The target is a DUF861 domain-containing protein from Actinomycetota.

Target sequence: MSSRILWSSGTLEHESLPDGQVREGSPTTAVWEAPVADLSCGLWEHTVGVSTDVESAEIFVVLSGRARIEIEGQDPLEVGPGDVVELAAGARTVWHVSQTLRKFWVMP

Starting nanobody, numbered sequentially along the chain: EVQLVESGGGLVQPGGSLRLSCAASGRTFSINAMGWYRQAPGKGRELVAGIKVPSDITGYADSVKGRFTISRDNAKNTLYLQMNSLRPEDTAVYYCAFSRIKEISTRPSLYSYWGQGTLVTVSS

Computed backbone of the complex, before any changes:
């Protein structure tokens, strides 16, 4: 294994969310999985709009964009560039994305 | 490290039903989405149905909504596709696929593990 750049700045290929996950607007998402053995990490991007999800355990850092993440049973999170966030497995979320948000995520 | 084997394909008349199974073996702890794709002759692979793990959030292609149901059995490491009200245009090789990404996707390149496929033919 040699050291290498896995991702440089660029566009991601987007697709529509399942209808049941969309609450407002016509947001799309994109995902890139890092080609690294035994790690689950990559990029995710969500355009302006409102969507719901049930989360897996993960930690992410916001690279760009802004959102308010409603989480059932707790106060919402306001996130923007540089914030490092932990999502608990099973968290029921509503993502209110106000500026297209890109994050780097790691799942255990 | 994950091996997938589909079964349950066959010849069926229009309006009939089939139930596809996908048995998984190996290390599945990093699998976050599972799906069924199909490929008709001369066409690319298309998503039929997907399911997120462990939430069981599902998504379906418009062409199969209301007719097909994706489900899974955690204890048996098995993914299912119940196909009802089959039509000739459902004729294809059906593949199960597993992904480390927690998104249901129409892009086959995001799925790391694939079975060999099982043929479904809907014909009078």
């Amino acid at each position: 294994m040699s050291s290498r750049i896995l991702w440089s700045s660029g566009t991601l290929e987007h697709e529509s969310l399942p209808d049941g996950q969309v609450r407002e607007g016509s947001p799309t998402t994109a995902v890139w999985e890092a080609p690294v053995a035994d790690l689950s990490c990559g990029l995710w991007e969500h355009t302006v709009g409102v969507s719901t999800d049930v989360e897996s355990a993960e930690i992410f850092v916001v690279l760009s964009g802004r959102a308010r993440i409603e989480i059932e049973g707790q106060d919402p999170l306001e996130v923007g560039p540089g914030d490092v966030v932990e999502l608990a497995a099973g968290a029921r979320t509503v993502w209110h994305v106000s500026q297209t948000l890109r994050k780097f995520w790691v799942m255990p | 490290e994950v091996q997938l084997v589909e079964s349950g394909g066959g010849l069926v008349q229009p309006g009939g039903s089939l139930r596809l199974s996908c048995a998984a073996s190996g290390r599945t702890f990093s699998i976050n989405a599972m799906g069924w794709y199909r490929q008709a002759p001369g066409k690319g692979r298309e998503l039929v149905a997907g399911i997120k793990v462990p939430s069981d959030i599902t998504g379906y292609a418009d062409s199969v909504k209301g007719r097909f149901t994706i489900s899974r059995d955690n204890a048996k490491n098995t993914l299912y596709l119940q196909m009802n009200s089959l039509r000739p245009e459902d004729t294809a090789v059906y593949y199960c696929a597993f992904s480390r990404i927690k998104e249901i996707s129409t892009r086959p390149s995001l799925y790391s593990y694939w079975g060999q496929g099982t043929l479904v033919t809907v014909s009078s």

Every structure and every verdict on binding here is predicted by computation, and none is measured.

## R107K in CDR3

The binder's Arg107 packs against the target's Glu13, forms a salt bridge with it, and hydrogen-bonds to the backbones of Glu13 and Val31. True or false: R107K strengthens predicted binding?

True, predicted binding improves. Lys107 keeps the Glu13 backbone bond and packs against both Glu13 and Glu15, but loses the salt bridge and the Val31 bond. Its slimmer tip may fit better between these loop glutamates. This variant becomes the template, the design on which further edits are made.

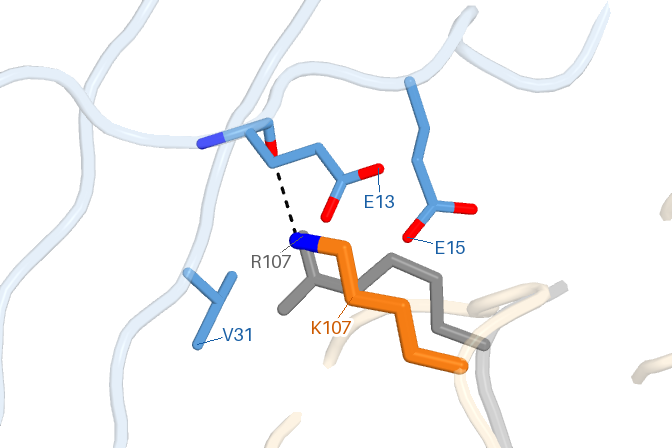
R107K beside the target's Glu13, Glu15 and Val31, with the old side chain gray, the new one orange and target residues blue. Each close-up shows one of several predicted models, with close polar atoms joined by dashes; the text counts only contacts that most of the models share.

## E103K in CDR3

The binder's Glu103 rests on the target's Val31 and Trp44, hydrogen-bonds to Trp44, and lies near the like-charged Asp53. Does the E103K variant gain or lose predicted affinity?

Neither; it is about unchanged, and the template stays. Lys103 packs against Glu15 and Val31 and hydrogen-bonds to the side chain and backbone of Thr29, while the binder's Thr106 stops packing on Glu15. One set of polar contacts seems to substitute for another, despite the reversed charge.

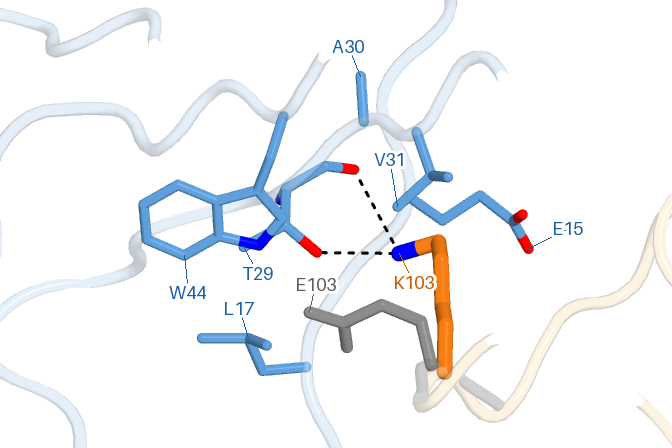
E103K among the target's Glu15, Thr29, Val31 and Trp44.

## E103S in CDR3

E103S puts a short polar residue in place of the same glutamate, which reaches the target's Val31 and Trp44. Would you estimate that it improves, impairs or maintains binding?

The prediction is that it impairs binding, so Glu103 stays. Ser103 only grazes Val31. With lysine tolerated and serine not, reach probably matters more here than charge.

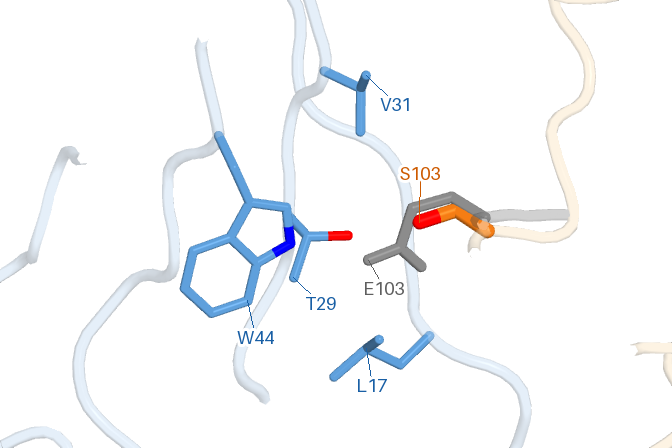
E103S near the target's Thr29, Val31 and Trp44.

## I101V in CDR3

The binder's Ile101 lies against Val31, Glu33 and Trp105, all in target strands. Is the I101V variant predicted to bind better than the template, worse, or the same?

About the same, and the template is kept. Val101 touches all three residues, although the binder's Thr106 loses its packing on Glu15. A branched hydrophobic side chain appears able to cover this patch even when one carbon shorter.

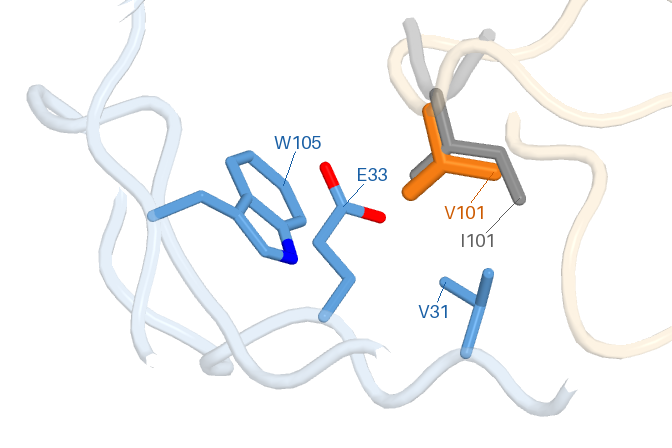
I101V against the target's Val31, Glu33 and Trp105.

## S105W in CDR3

The binder's Ser105 hydrogen-bonds to Glu15 in a target loop. Could S105W boost the binder's predicted affinity?

No, it is predicted to reduce it sharply, and the edit is dropped. The model cannot place this variant with confidence, so there are no new contacts to interpret. Plausibly, a bulky indole cannot fit where a small hydroxyl meets the glutamate.

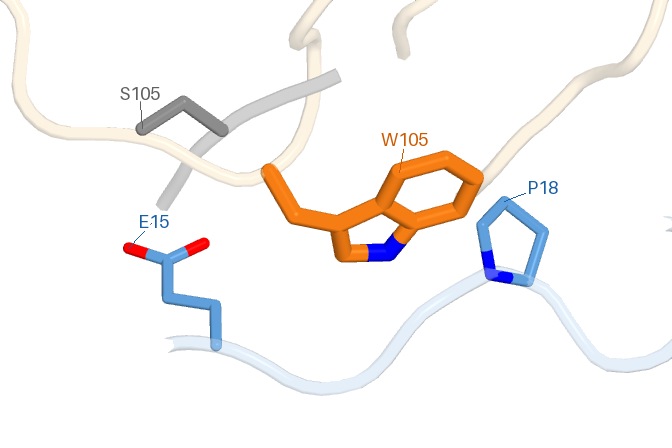
S105W with the target's Glu15 and Pro18.

## L110V in CDR3

In the template, Leu110 only brushes the target's Val31 and Glu33. Does L110V make the binder stickier in the model?

No, it is predicted to be less sticky, so leucine stays. Val110 does pack against Val31, and the binder's Lys52 gains a hydrogen bond to Gln21, but Lys107 stops packing on Glu15. These contacts do not clearly explain the decline; perhaps leucine better supports the shape of CDR3.

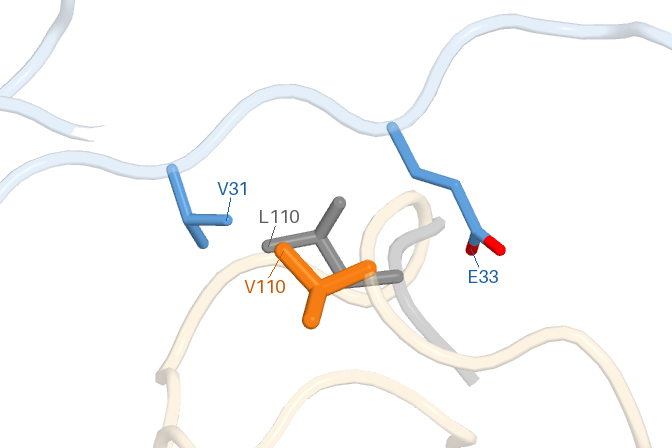
L110V beside the target's Val31 and Glu33.

## P54L in CDR2

The binder's Pro54 has no consistent contact with the target. True or false: P54L strengthens predicted binding?

True, predicted binding improves, and this variant becomes the template. Leu54 packs against the target's Val54, probably burying hydrophobic surface that proline leaves uncovered. The binder also adjusts elsewhere. Lys52 gains a hydrogen bond to Gln21, and Glu103 stops packing on Trp44. Lys102 trades its salt bridge with Glu58 for one with Asp53, packs against Glu55, and no longer sits close to the target's like-charged Lys103. These shifts may contribute too.

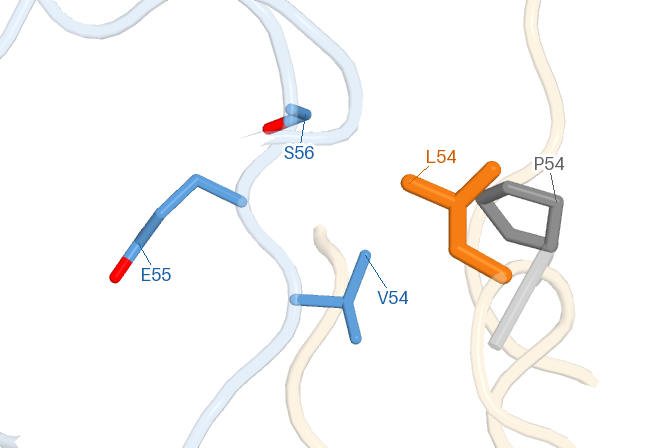
P54L next to the target's Val54, Glu55 and Ser56.

## I57P in CDR2

The binder's Ile57 leans on the target's Pro18 and Gln21. Tell me, does the I57P variant gain or lose predicted affinity?

It loses a great deal and is set aside. Pro57 still meets Gln21 but misses Pro18, and the binder's Leu54 comes off the target's Val54. Proline restricts the backbone and lacks an amide hydrogen, so it may distort CDR2 beyond the edited position.

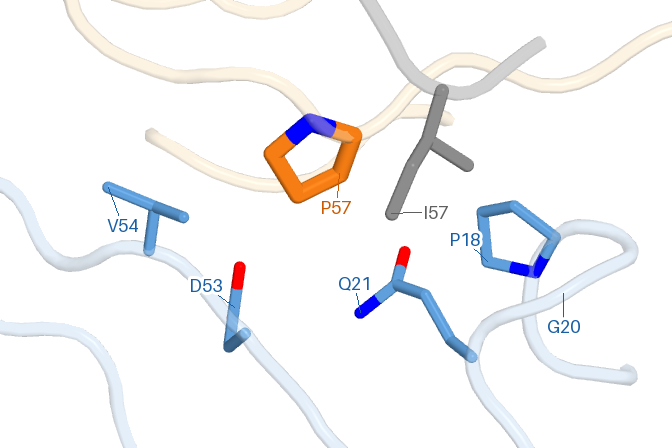
I57P near the target's Pro18, Gln21 and Val54.

## S105L in CDR3

S105L replaces the binder serine that hydrogen-bonds to the target's Glu15 with a medium-sized hydrophobic residue. Should we expect it to improve, impair or maintain binding?

It is predicted to impair binding severely, so Ser105 stays. Leu105 packs against Val31 but cannot hydrogen-bond through its side chain. The binder's Lys102 and Lys107 gain salt bridges to Glu58 and Glu13, respectively. However, Ile101 leaves Trp105, Lys102 stops packing on Glu55, and Lys107 loses its bond to the Glu13 backbone. The likely cost is a lost anchor and a loop that sits differently.

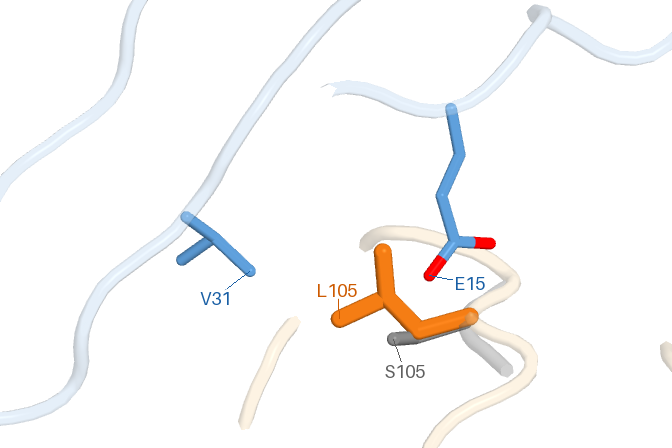
S105L with the target's Glu15 and Val31.

## S105G in CDR3

S105G removes the binder's Ser105 side chain, the partner of the target's Glu15, and adds no bulk. In the prediction, is this variant better than the template, worse, or the same?

Much worse, and it is discarded. Gly105 scarcely reaches Glu15, the binder's Leu54 loses the target's Val54, and Lys107 loses its Glu13 backbone bond. Crowding cannot explain this result. Tryptophan, leucine and glycine all lack serine's hydroxyl, which suggests that its bond to Glu15 helps hold the interface in place.

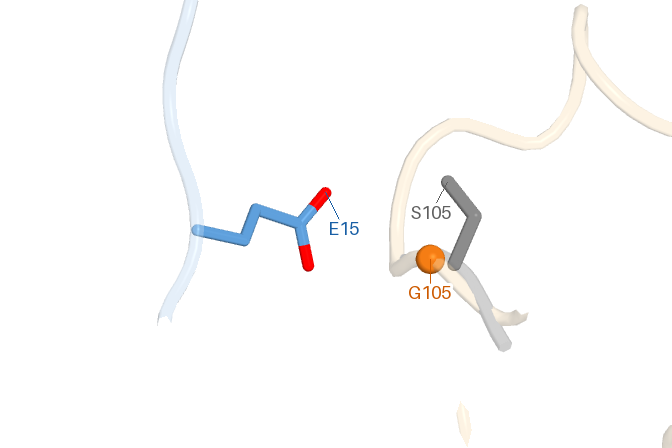
S105G beside the target's Glu15.

## I57V in CDR2

I57V trims one carbon from the binder isoleucine that contacts the target's Pro18 and Gln21. Could it boost predicted affinity?

No, predicted binding stays about level, and the template keeps Ile57. Val57 preserves both contacts. Unlike proline, valine shares isoleucine's branching and ordinary backbone, which seems to be enough here.

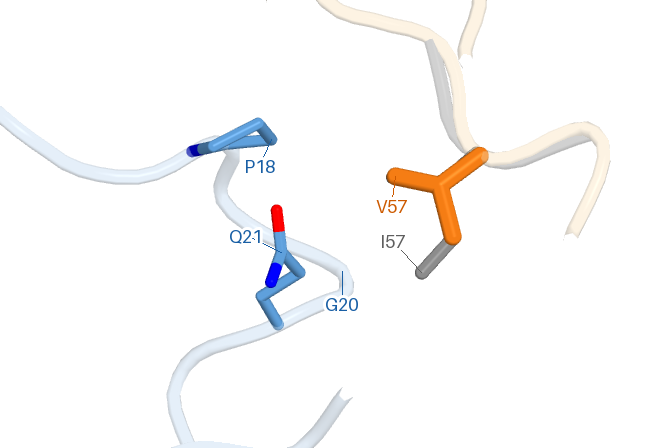
I57V against the target's Pro18, Gly20 and Gln21.

## S55L in CDR2

The binder's Ser55 sits against the target's Val54. Does S55L make the modelled binder stickier?

No, it is predicted to be far less sticky, and the edit is not kept. Leu55 packs against Asp53 as well as Val54, and the binder's Ile57 gains contact with Gly20. But framework Lys65 loses its salt bridge with Asp19, and Ile101 comes off Glu33. The larger side chain may act as a wedge, shifting the binder away from contacts elsewhere.

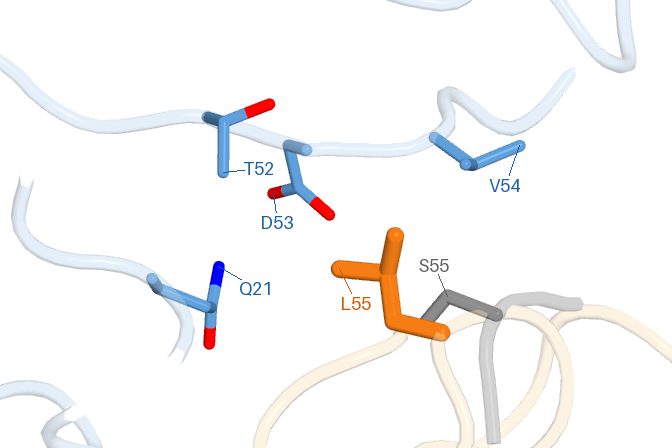
S55L near the target's Gln21, Asp53 and Val54.

## E103P in CDR3

In the current template, Glu103 packs against the target's Val31 and hydrogen-bonds to Trp44, with Asp53 nearby. True or false: E103P strengthens predicted binding?

False; predicted binding gets much weaker, and Glu103 stays. No reliable arrangement of the complex emerges, so the reason is uncertain. Proline lacks the polar reach of glutamate or lysine, and its ring may also force an unsuitable bend in CDR3.

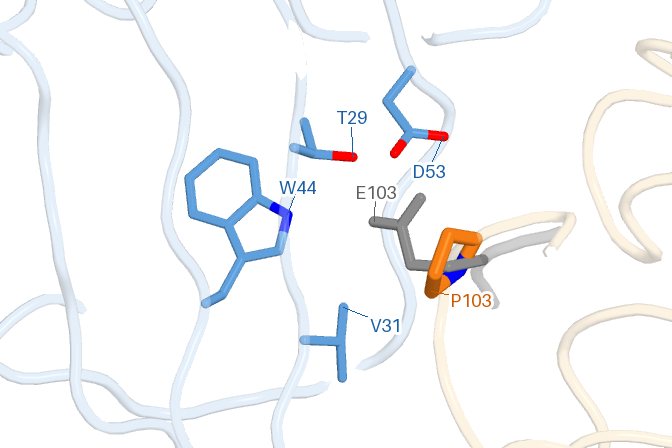
E103P with the target's Thr29, Val31, Trp44 and Asp53.

## T106L in CDR3

The binder's Thr106 hydrogen-bonds to the target's Glu15 through both backbone and side chain. Is the T106L variant predicted to gain or lose affinity?

It loses affinity in the model, so threonine stays. Leu106 keeps the backbone bond and packs against Glu15, but the side-chain bond is gone, and the binder's Lys102 stops packing on Glu55. As at position 105, the glutamate appears to prefer a hydroxyl to a hydrocarbon.

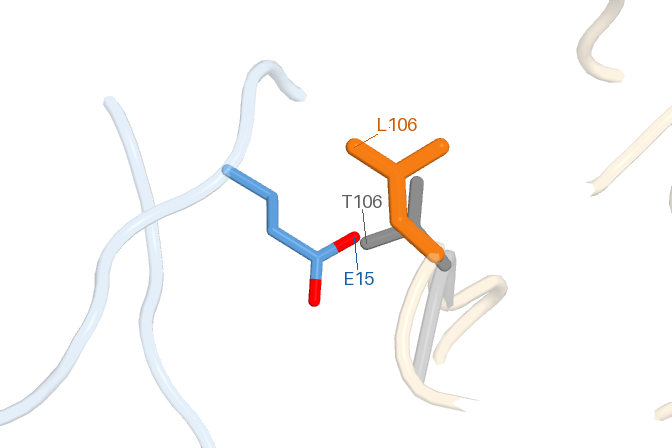
T106L beside the target's Glu15.

## K107R in CDR3

The binder's Lys107 packs against the target's Glu13 and hydrogen-bonds to its backbone. K107R restores arginine, now with Leu54 present. What is your estimate: does it improve, impair or maintain binding?

It is predicted to impair binding, and Lys107 is retained. Arg107 forms a salt bridge with Glu13, packs against Glu15 and bonds to the Val31 backbone. The Glu13 backbone bond is lost, as is the packing of the binder's Lys102 on Glu55. Lysine is favored in both backgrounds, so fit probably outweighs the salt bridge.

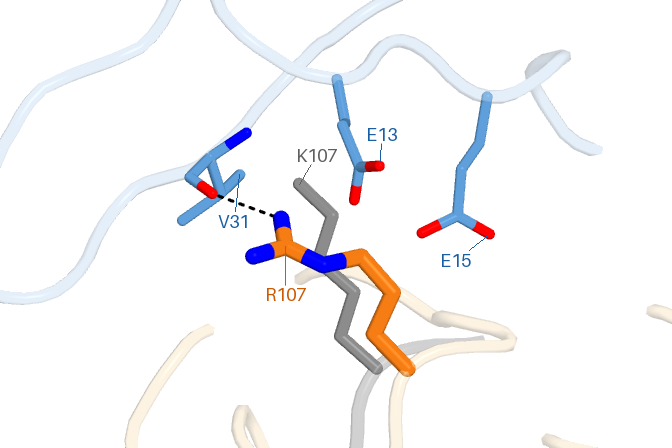
K107R among the target's Glu13, Glu15 and Val31.

## L54F in CDR2

The binder's Leu54 rests on the target's Val54. Is the L54F variant predicted to be better, worse, or the same as the template?

Worse, so leucine stays. Phe54 also packs against Val54, but the binder's Lys102 swaps its Asp53 salt bridge for Glu58, stops packing on Glu55, and again lies near the target's Lys103. That undoes the shift that came with leucine. A flexible aliphatic side chain may let the binder settle in a way that neither proline nor a flat aromatic ring allows.

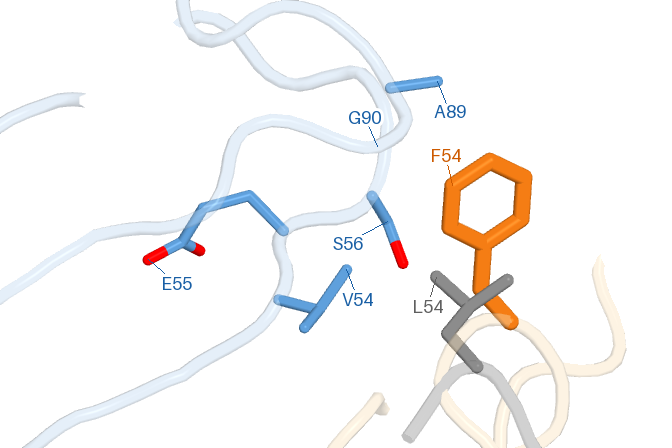
L54F near the target's Val54, Glu55 and Ser56.

## N32L in CDR1

The binder's Asn32 makes only glancing contact with the target's Ser56. Could N32L boost predicted affinity?

Yes, the predicted boost is large, and this variant becomes the template. Leu32 only skims Ser56 and Met107, so the contacts do not explain the size of the gain. Leucine may suit the neighborhood of a methionine better than a polar amide does, or it may steady the binder's own loops.

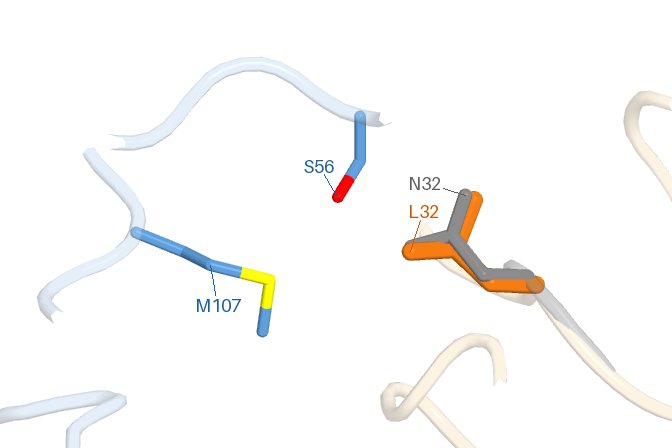
N32L beside the target's Ser56 and Met107.

## S55H in CDR2

S55H puts a polar ring in place of the binder serine that touches the target's Val54. Is the binder predicted to become stickier?

No, far less sticky, and Ser55 stays. His55 still packs against Val54, so the contacts offer little explanation. Since leucine and histidine differ in chemistry but both exceed serine in size, limited room is a reasonable inference.

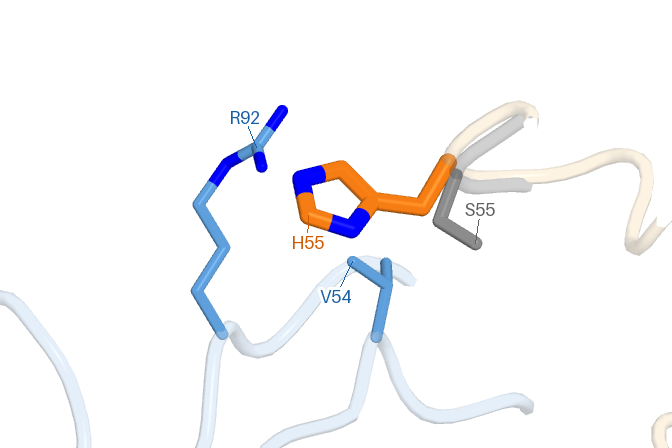
S55H with the target's Val54 and Arg92.

## L32Y in CDR1

The binder's Leu32 lightly touches the target's Ser56 and Met107. True or false: L32Y strengthens predicted binding?

False; predicted binding gets weaker, and Leu32 is kept. Tyr32 packs more fully against both residues, so closer contact alone is not what helps. The position may favor a moderate, wholly nonpolar side chain over either an amide or a large phenol.

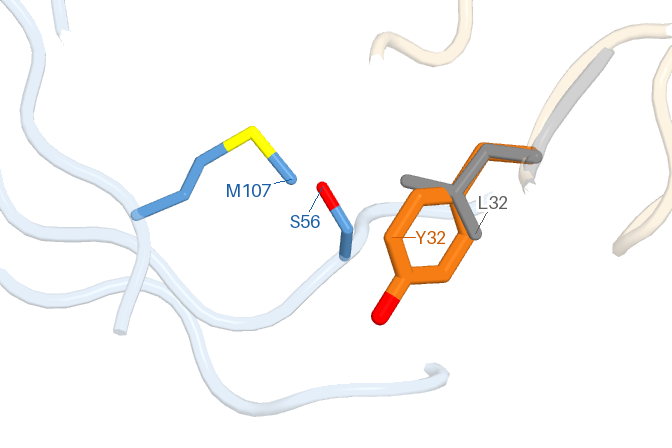
L32Y against the target's Ser56 and Met107.

## What this target wants

The best design carries N32L, P54L and R107K. It has a confidently modelled interface and is predicted to bind far better than the starting nanobody.

Final sequence: EVQLVESGGGLVQPGGSLRLSCAASGRTFSILAMGWYRQAPGKGRELVAGIKVLSDITGYADSVKGRFTISRDNAKNTLYLQMNSLRPEDTAVYYCAFSRIKEISTKPSLYSYWGQGTLVTVSS

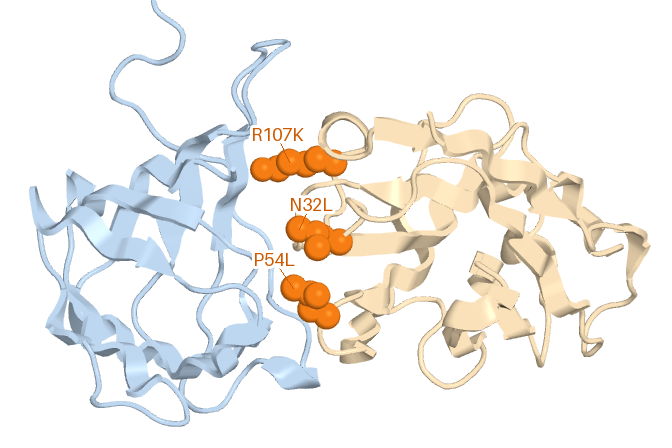
The final complex, with the target pale blue, the binder pale orange and the side chains that differ from the start as orange spheres.

The predictions favor hydrogen-bond donors facing the target's acidic loop. The binder's Ser105 and Thr106 offer hydroxyls to Glu15, and lysine does better than arginine at 107, beside Glu13. Binder position 103 favors a long polar side chain of either charge. The binder's Lys52, Lys65 and Lys102 pair with the target's Asp53, Asp19 and Glu55 in the model, though no edit tests them directly.

For packing, the predictions favor leucine at binder position 32, near Ser56 and Met107; at 54, on Val54; and at 110, by Val31. Isoleucine or valine serves at 57, against Pro18 and Gln21, and at 101, against Glu33 and Trp105. Position 55 does best with its small serine.

In the binder, the predictions argue against removing the hydroxyls at 105 and 106, enlarging 55, shortening 103 or 110, placing proline at 57 or 103, and exchanging the leucines at 32 and 54 for aromatic rings.